# Shaping a minibinder against the ferric uptake regulation protein

An arginine sits at the heart of this site on the bacterial ferric uptake regulation protein, next to a tyrosine on the same helix. Facing it is an 84-residue helical minibinder.

Target: MDKGKTFSSFLEKKSLKKTHGRDLIVKAAASIKGHFDAEQLLDTVKKSDSKVSRASVYRTIPLLVKAEIVEESIQKDGRRIYEFSRGNGHHDHMICVKCGAILEFHDNVIEKHQELIAKKYNFEMTGHRMEIKGICSRCRK

Starting binder: QEEERLDREIEQLVEDLSELVMRAVEEGDEEAQEFFEDFDEDEFFRQPAPSLEEKRRFREELEEHLAIAREVMARSRRRRRRRR

Predicted starting complex, target first:
């Protein structure tokens, strides 16, 4: 995986160990479609290796964020939510203000207009994130 | 008997470590997060049958690590308060 190699390079630059647990954590994060919290990541990792500790997962998450492998969002109640980055920086989503559900979307028209705006201002775009806030279909029922 | 007590103590210390790491992440305590980066308790648990002496050394390592971590977090917390 490209993100696995990126994380290994990040760890080498920081002189940190490349452990089996850290490899599993990256793979687990990549396997979760959409958003997750730290406990969901831990549950996913433990399905592959029950010996990976809670502390290991919590320790690795800030490293994944610094390496730009996952994106971090802090909710109003203080909960931290994560999403695996696809590495292109074009990750648009919708957030339900009632339940906190996050729905990922991609739209070529939106992407093209963001590029046009960056070009208009002579801005080198290295990534973007658009967030729509509303009420999800589950909460509207 | 000693081994069973040592196993329970190790489990408690690992739980204590997990709580401190979780707290460092939740509070955005970057100094504490950096302190925790190199400790790897999972390597001990991958051993198929650690000896009693290996368990004693690990318990001591955990105790020392936690004591230092608590000091780091206390200092970091005081610095954040003084910057207000």
């Amino acid at each position: 995986m490209d993100k696995g190699k990126t994380f290994s390079s990040f760890l080498e630059k920081k002189s940190l160990k490349k452990t089996h647990g850290r490899d599993l954590i990256v793979k687990a994060a990549a396997s979760i479609k959409g958003h997750f919290d730290a406990e969901q990541l831990l549950d996913t990792v433990k399905k592959s290796d029950s010996k990976v500790s809670r502390a290991s997962v919590y320790r690795t998450i800030p490293l994944l964020v610094k390496a730009e492998i996952v994106e971090e969002s802090i909710q109003k109640d203080g909960r931290r939510i994560y999403e695996f980055s696809r590495g292109n920086g074009h990750h648009d989503h919708m957030i339900c203000v009632k339940c906190g559900a996050i729905l990922e979307f991609h739209d070529n028209v939106i992407e093209k207009h963001q590029e046009l705006i960056a070009k208009k201002y002579n801005f080198e775009m290295t990534g973007h994130r658009m967030e729509i806030k509303g009420i999800c279909s589950r909460c509207r029922k | 008997q000693e081994e069973e007590r040592l196993d329970r103590e190790i489990e408690q210390l690992v739980e204590d470590l997990s709580e401190l790491v979780m707290r460092a992440v939740e509070e955005g305590d970057e100094e504490a997060q950096e302190f925790f980066e190199d400790f790897d308790e999972d390597e001990f648990f991958r051993q198929p049958a650690p000896s009693l002496e290996e368990k004693r050394r690990f318990r001591e390592e955990l105790e020392e690590h936690l004591a230092i971590a608590r000091e780091v977090m206390a200092r970091s917390r005081r610095r954040r308060r003084r910057r207000r």

All structures and binding effects here are computed estimates that only experiments could confirm.

The binder's helix 1 lies along the target's R54, A55, Y58 and central R59. Helix 2 reaches target L16, P62 and L63, while helix 3 meets the loop around target S53. Each trial mutates the binder and is compared with the baseline, the best design so far.

## Helix 2 and its neighbours

Trial 1, L17->Y + Q33->M + E34->D, leaves the binder much less likely to bind, by the model. In the baseline, Q33 rests on target P62, L17 grazes target A55 and R59, and E34 grazes target K66. The mutant has no reliable pose, so neither new contacts nor a responsible mutation can be identified.

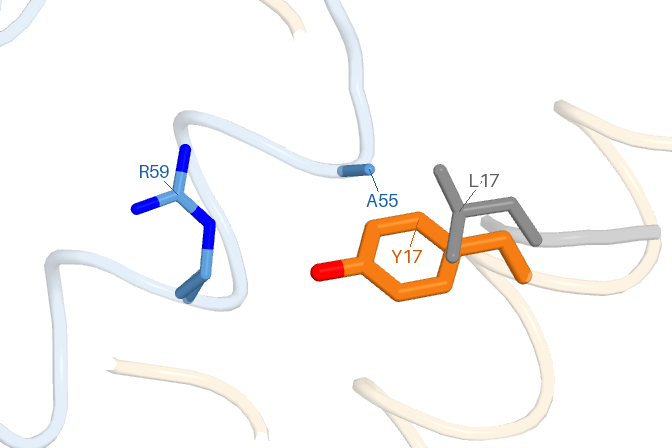
L17->Y near target A55 and R59, with the old side chain gray, the new one orange and target residues blue. In every panel, a dashed line is a polar contact in that particular model; the description keeps to bonds found in a majority of the models.

In trial 2, E37->K + D42->E is predicted to destabilize the complex. Position 37 keeps its contact with target L16 and its backbone hydrogen bond to target R22, but leaves L63. On helix 3, D42 hydrogen-bonds to target S53 and S56, whereas the longer E42 only brushes that region. Binder D38 gains bonds to target K17 and R22. A lysine may be unwelcome among these positive charges, though the pair cannot be separated here.

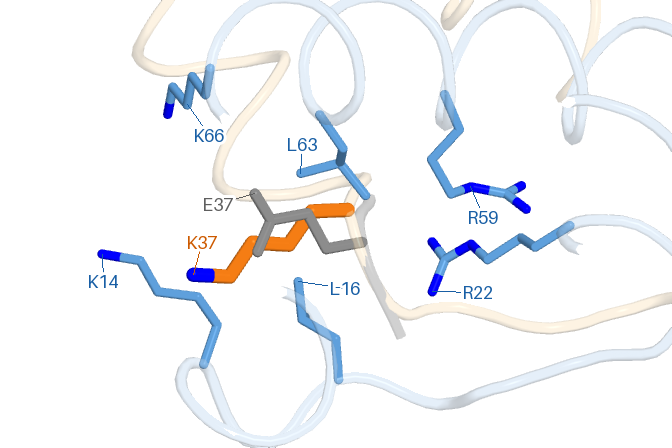
E37->K with target L16, R22, R59, L63 and K66.

Trial 3 makes E37->A alone, and predicted binding is essentially unchanged. Alanine retains the target L16 contact and the backbone bond to R22, while the L63 contact and binder S18's hold on target A55 disappear. The glutamate side chain appears dispensable. The starting design remains the baseline.

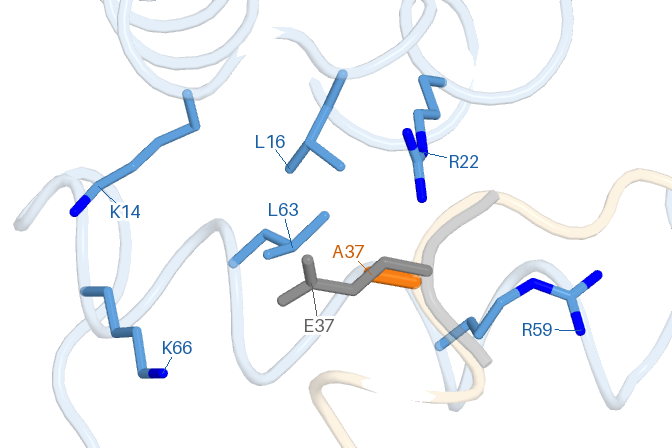
E37->A among target L16, R22 and L63.

## Helices 1 and 3 along the central target helix

With M22->A in trial 4, the design is more likely to bind, by the model. Methionine on helix 1 lies against target R54 and Y58, and alanine touches only Y58. A lost contact need not be a cost: alanine favors helices and has no long, flexible side chain to immobilize, which may explain the gain. A22 joins the baseline.

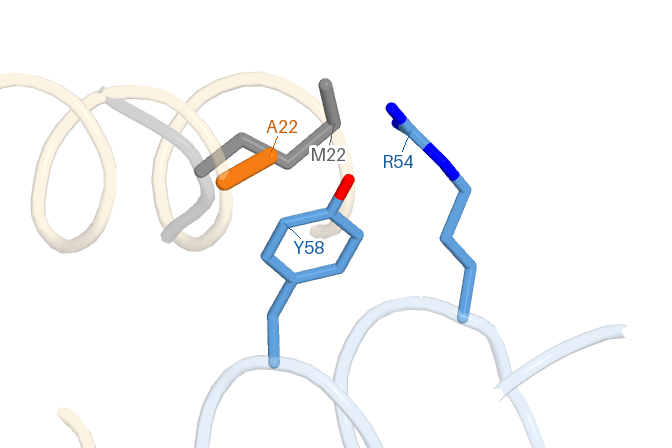
M22->A beside target R54 and Y58.

Trial 5 combines E41->V + E43->Q and is predicted to destabilize the complex. On helix 3, E41 forms a salt bridge with target R59 and both packs against and hydrogen-bonds to target S53. Valine's side chain can make neither polar interaction and only skims S53. Q43 loses a faint contact with target K17, and binder F36 loses its backbone bond to R59. Position 41 is the likelier cause.

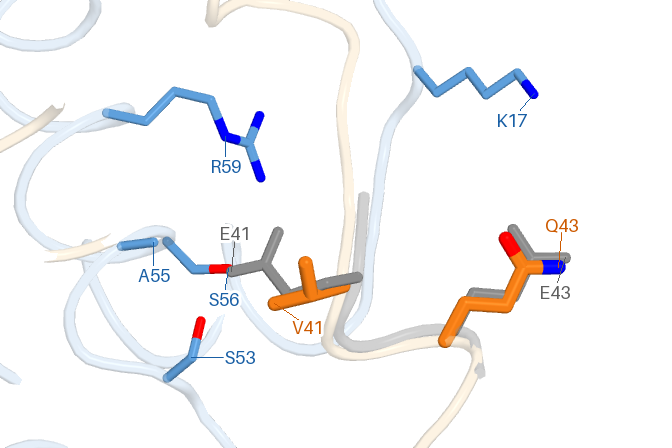
E41->V + E43->Q with target K17, S53 and R59.

E41->M, in trial 6, makes binding less likely, by the model. Methionine has reach but no charge, and it merely grazes target A55, giving up S53 and R59. Binder F36 now leans on R59, while L17 leaves A55. This single mutation suggests that a hydrophobic chain cannot replace the glutamate's polar bonds.

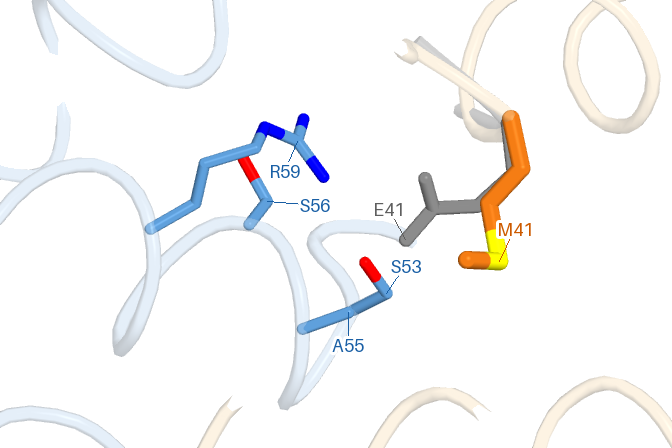
E41->M near target S53, A55 and R59.

For trial 7, V25->A + E43->K + R46->I, the prediction is a strongly destabilized complex. V25 on helix 1 nestles against target Y58 and P62, with a backbone bond to target R80. Alanine scarcely reaches Y58 or R80. K43 has no lasting target contact, and I46 settles against target H20. Lost hydrophobic packing at 25 is a plausible cause, but the helix 3 mutations may contribute.

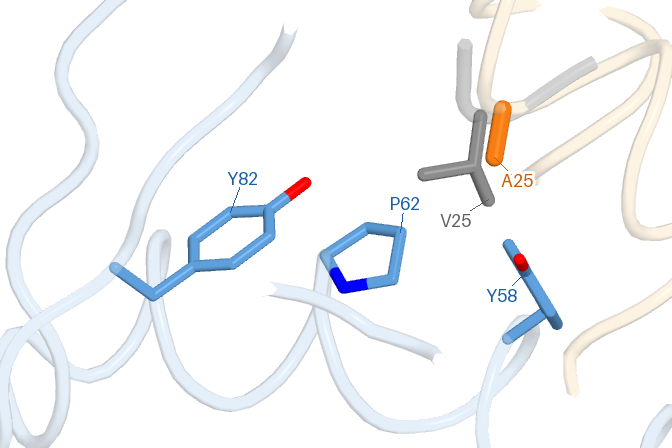
V25->A facing target Y58, P62 and Y82.

## The rim around target R22

Trial 8, E37->L, has no appreciable effect on predicted binding. Leucine packs against target L16, R59 and L63, but lacks the backbone bond to R22 and the salt bridge to K66 that E37 has in this baseline. Binder E34 pairs with K66 instead, perhaps compensating. The baseline keeps E37.

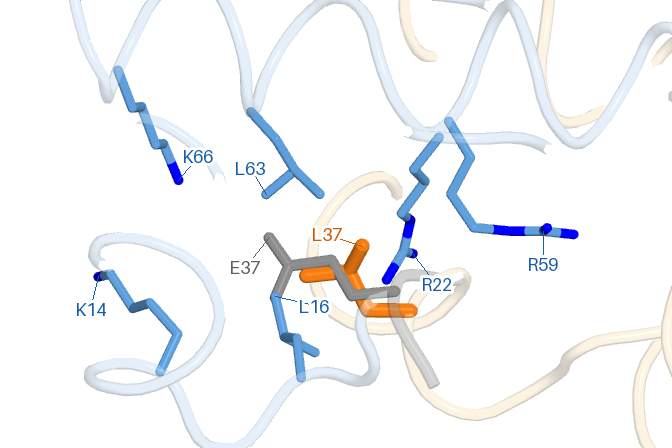
E37->L with target L16, R59, L63 and K66.

In trial 9, E26->N + D42->E is predicted to stabilize the complex. N26 preserves the backbone bond to target R80. Position 42 trades its contacts with target V52, S53 and S56 for a hydrogen bond to the backbone of G21. Nearby, binder E37 exchanges its backbone bond to target R22 for a salt bridge, and binder D40 pairs with target K17.

Better charge pairing along this rim may be the reason. D42->E also appears in trial 2, with a different partner and the opposite outcome, so it cannot take the credit alone. Both mutations carry forward.

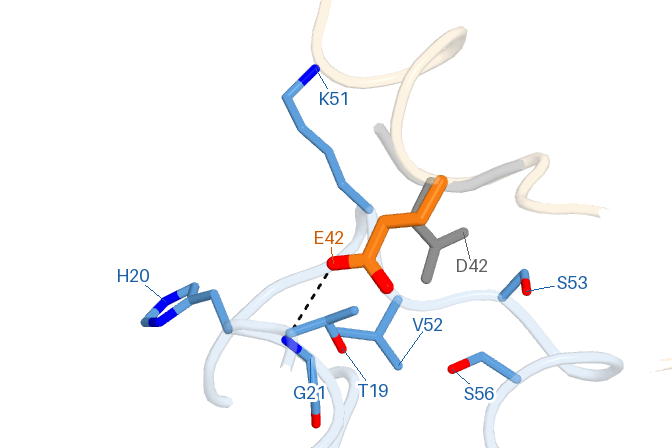
D42->E between target G21 and S53.

## Helix 1 over target A55

Trial 10 introduces E9->R + V21->T, and the binder is less likely to bind, by the model. Position 9 has no persistent target contact in either form, and threonine packs against target Y58 and R59 as valine does. Binder E37 reverts from a salt bridge to a backbone bond with target R22. The contacts at the mutated positions do not explain the decline.

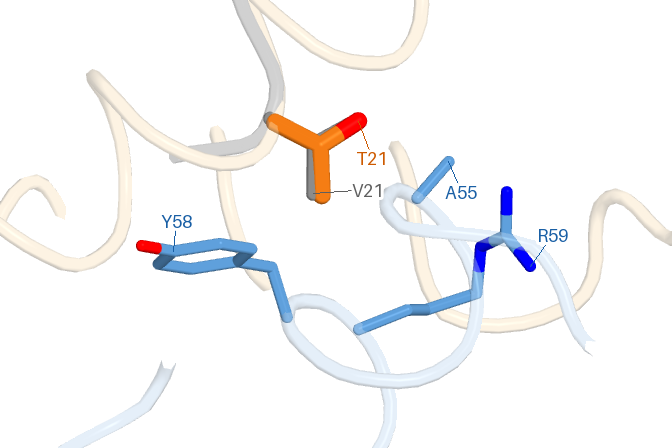
V21->T against target A55, Y58 and R59.

S18->L, in trial 11, is predicted to destabilize the complex severely. Serine fits against target R54 and A55 and hydrogen-bonds to the A55 backbone. Leucine adds contact with Y58 but loses that bond. Farther away, the binder's links from E37 to target R22, E42 to G21 and R46 to D49 are lost or rearranged. A bulky side chain here probably disturbs how the whole binder sits.

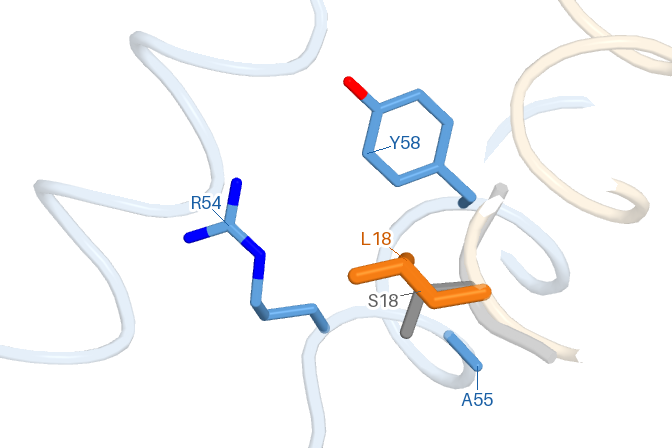
S18->L beside target R54, A55 and Y58.

## The side chains surrounding target R59

With G28->A + Q33->N + E41->K in trial 12, binding becomes far less likely, by the model. The baseline has loop residue G28 skimming target R80, Q33 on P62 and E41 paired with R59. No dependable pose emerges for the mutant. Lysine would be expected to repel R59, although the other mutations could also matter.

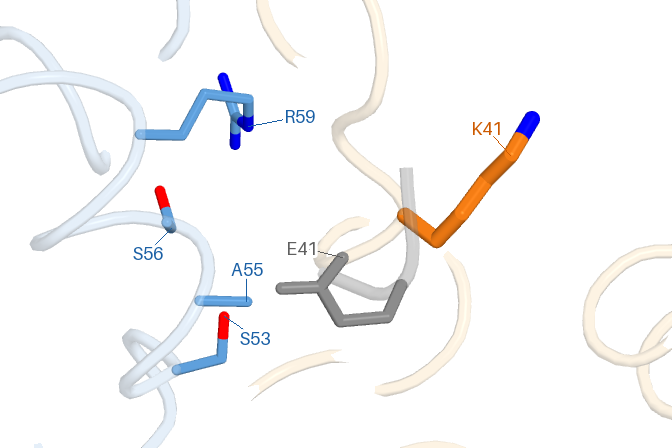
E41->K with target S53, S56 and R59.

Trial 13, E19->V + E27->Y + E41->T, is predicted to destabilize the complex substantially. V19 loses a faint contact with target R54, and Y27 stays at the edge of target R80. Short, neutral T41 only brushes target S53 and R59, and binder S18 loses its bond to A55. The result fits a need for glutamate at 41, though the mutations also strip other negative charge from a binder facing a basic site.

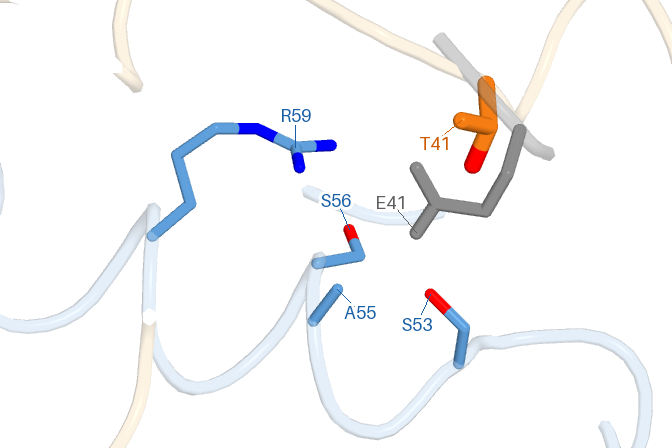
E41->T near target S53 and R59.

In trial 14, S18->G + V21->T + F45->L makes the design more likely to bind, by the model. Glycine gives up the hydrogen bond to target A55 and only lightly touches it and R54. T21 now packs against A55 as well as Y58 and R59. On helix 3, L45 remains peripheral, near target K51 and S53.

Removing the side chain at 18 may let helix 1 settle closer, which would also fit leucine's poor showing there. No mutation is isolated, and V21->T is also part of the unfavorable trial 10. All three enter the baseline.

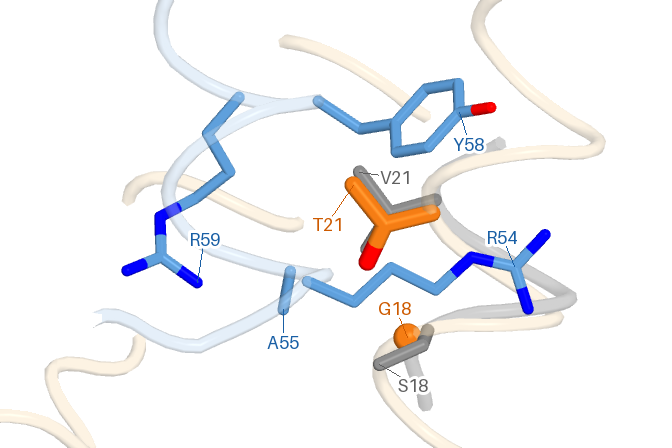
V21->T + S18->G along target R54, A55, Y58 and R59.

Trial 15 pairs F36->R + D40->E, and the predicted destabilization is large. F36 on helix 2 lies against target R59, whereas arginine finds no stable contact, possibly because like charges repel. In the loop, E40 still touches target K17 but loses the salt bridge. Helix 2 also lets go of target P62, L16 and R22. Either mutation could contribute.

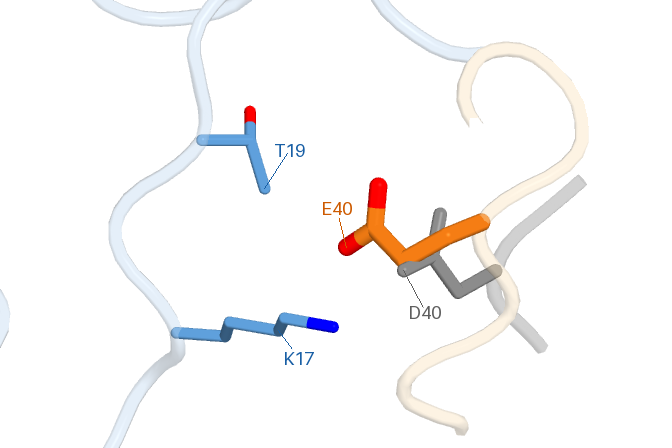
D40->E beside target K17 and T19.

After E41->Q alone, in trial 16, the binder is much less likely to bind, by the model. Glutamine keeps the hydrogen bond to target S53, but the packing there and the salt bridge to R59 are gone. Binder E37 also switches from target R22 to K66. Because glutamine is nearly glutamate's shape, this is the clearest sign that the negative charge matters.

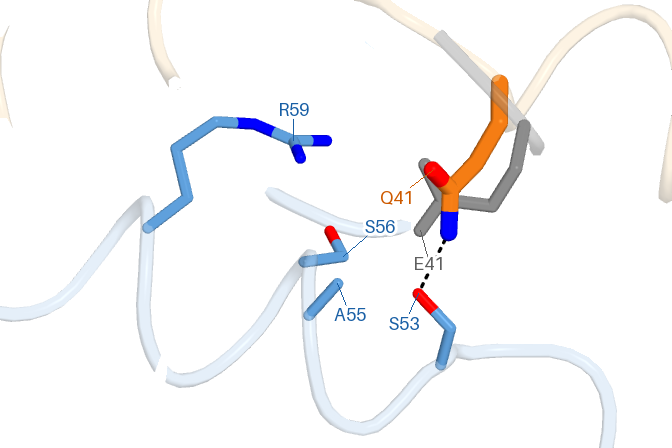
E41->Q with target S53 and R59.

Trial 17, T21->I + Q33->K, is predicted to destabilize the complex. I21 keeps the contacts with target A55, Y58 and R59, and K33 still rests on P62. The differences lie elsewhere: binder F36 stops packing against R59, E37 loses its salt bridge to R22, and E41 its packing on S53. Extra bulk or positive charge could be responsible, but the contacts do not settle which.

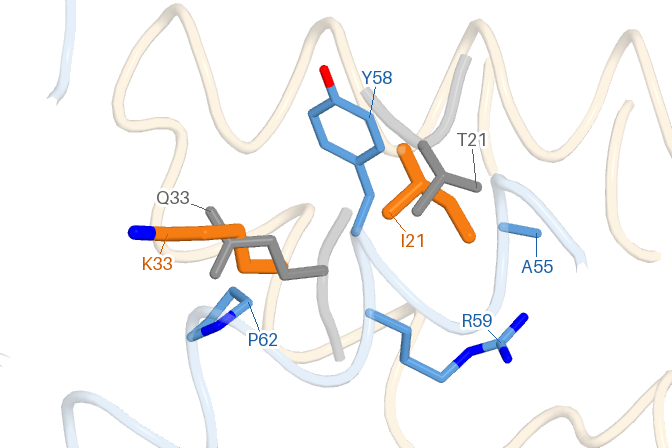
T21->I + Q33->K with target A55, Y58, R59 and P62.

In trial 18, E19->F + F36->Y + F39->Y leaves binding far less likely, by the model. F19 gains packing against target R54, Y36 stays on R59, and Y39 turns a faint R59 contact into a backbone bond. However, the pose shifts, and binder T21 loses target R59, V25 its bond to R80, and Q33 its contact with P62. The larger side chains seem to gain local contacts at the expense of the overall fit.

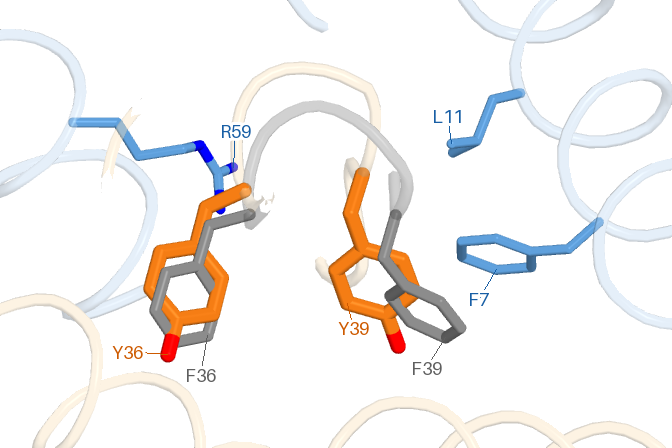
F36->Y + F39->Y near target F7, L11 and R59, with the old binder overlaid on the new pose.

## What the target wants from a binder

The best design comes from trial 14 and carries S18->G + V21->T + M22->A + E26->N + D42->E + F45->L. Its modelled interface is confident, and it is far more likely to bind than the start, by the model.

Final binder: QEEERLDREIEQLVEDLGELTARAVNEGDEEAQEFFEDFDEEEFLRQPAPSLEEKRRFREELEEHLAIAREVMARSRRRRRRRR

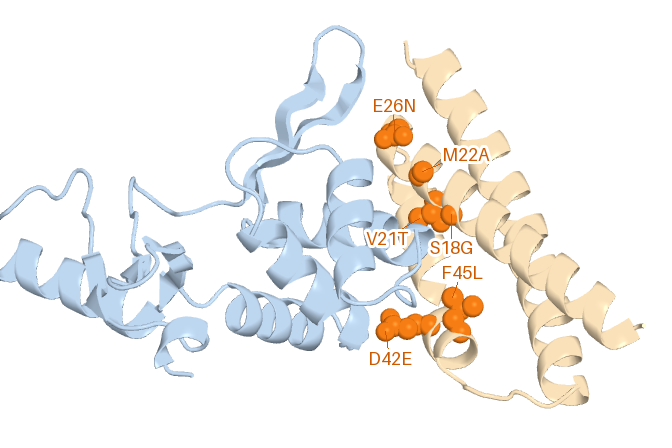
The final complex, with the target pale blue, the binder pale orange and side chains that differ from the start as orange spheres.

The predictions most clearly favor glutamate at binder position 41, bridging target R59 and hydrogen-bonding to S53. Every variant replacing it fares worse, including two single mutations.

Along helix 1, they favor compact side chains: glycine at 18 together with threonine at 21 over target A55, and alanine at 22 against Y58. Valine at 25 covers Y58 and P62, and the backbone at 25 and 26 bonds to R80. Binder Q33 on target P62 and F36 on R59 also appear worth keeping, although these and V25 are changed only in combinations.

At the rim, the favored design pairs binder D40 with target K17, E37 with R22 and R46 with D49, while E42 hydrogen-bonds to T19 and G21. Position 37 looks flexible, tolerating alanine or leucine in earlier baselines.

The predictions argue against losing the charge at 41, adding bulk at 18 and, more tentatively, placing positive side chains near target R59 and R22 or enlarging several side chains at once. They favor a close fit and well-placed negative charge over simply adding contacts.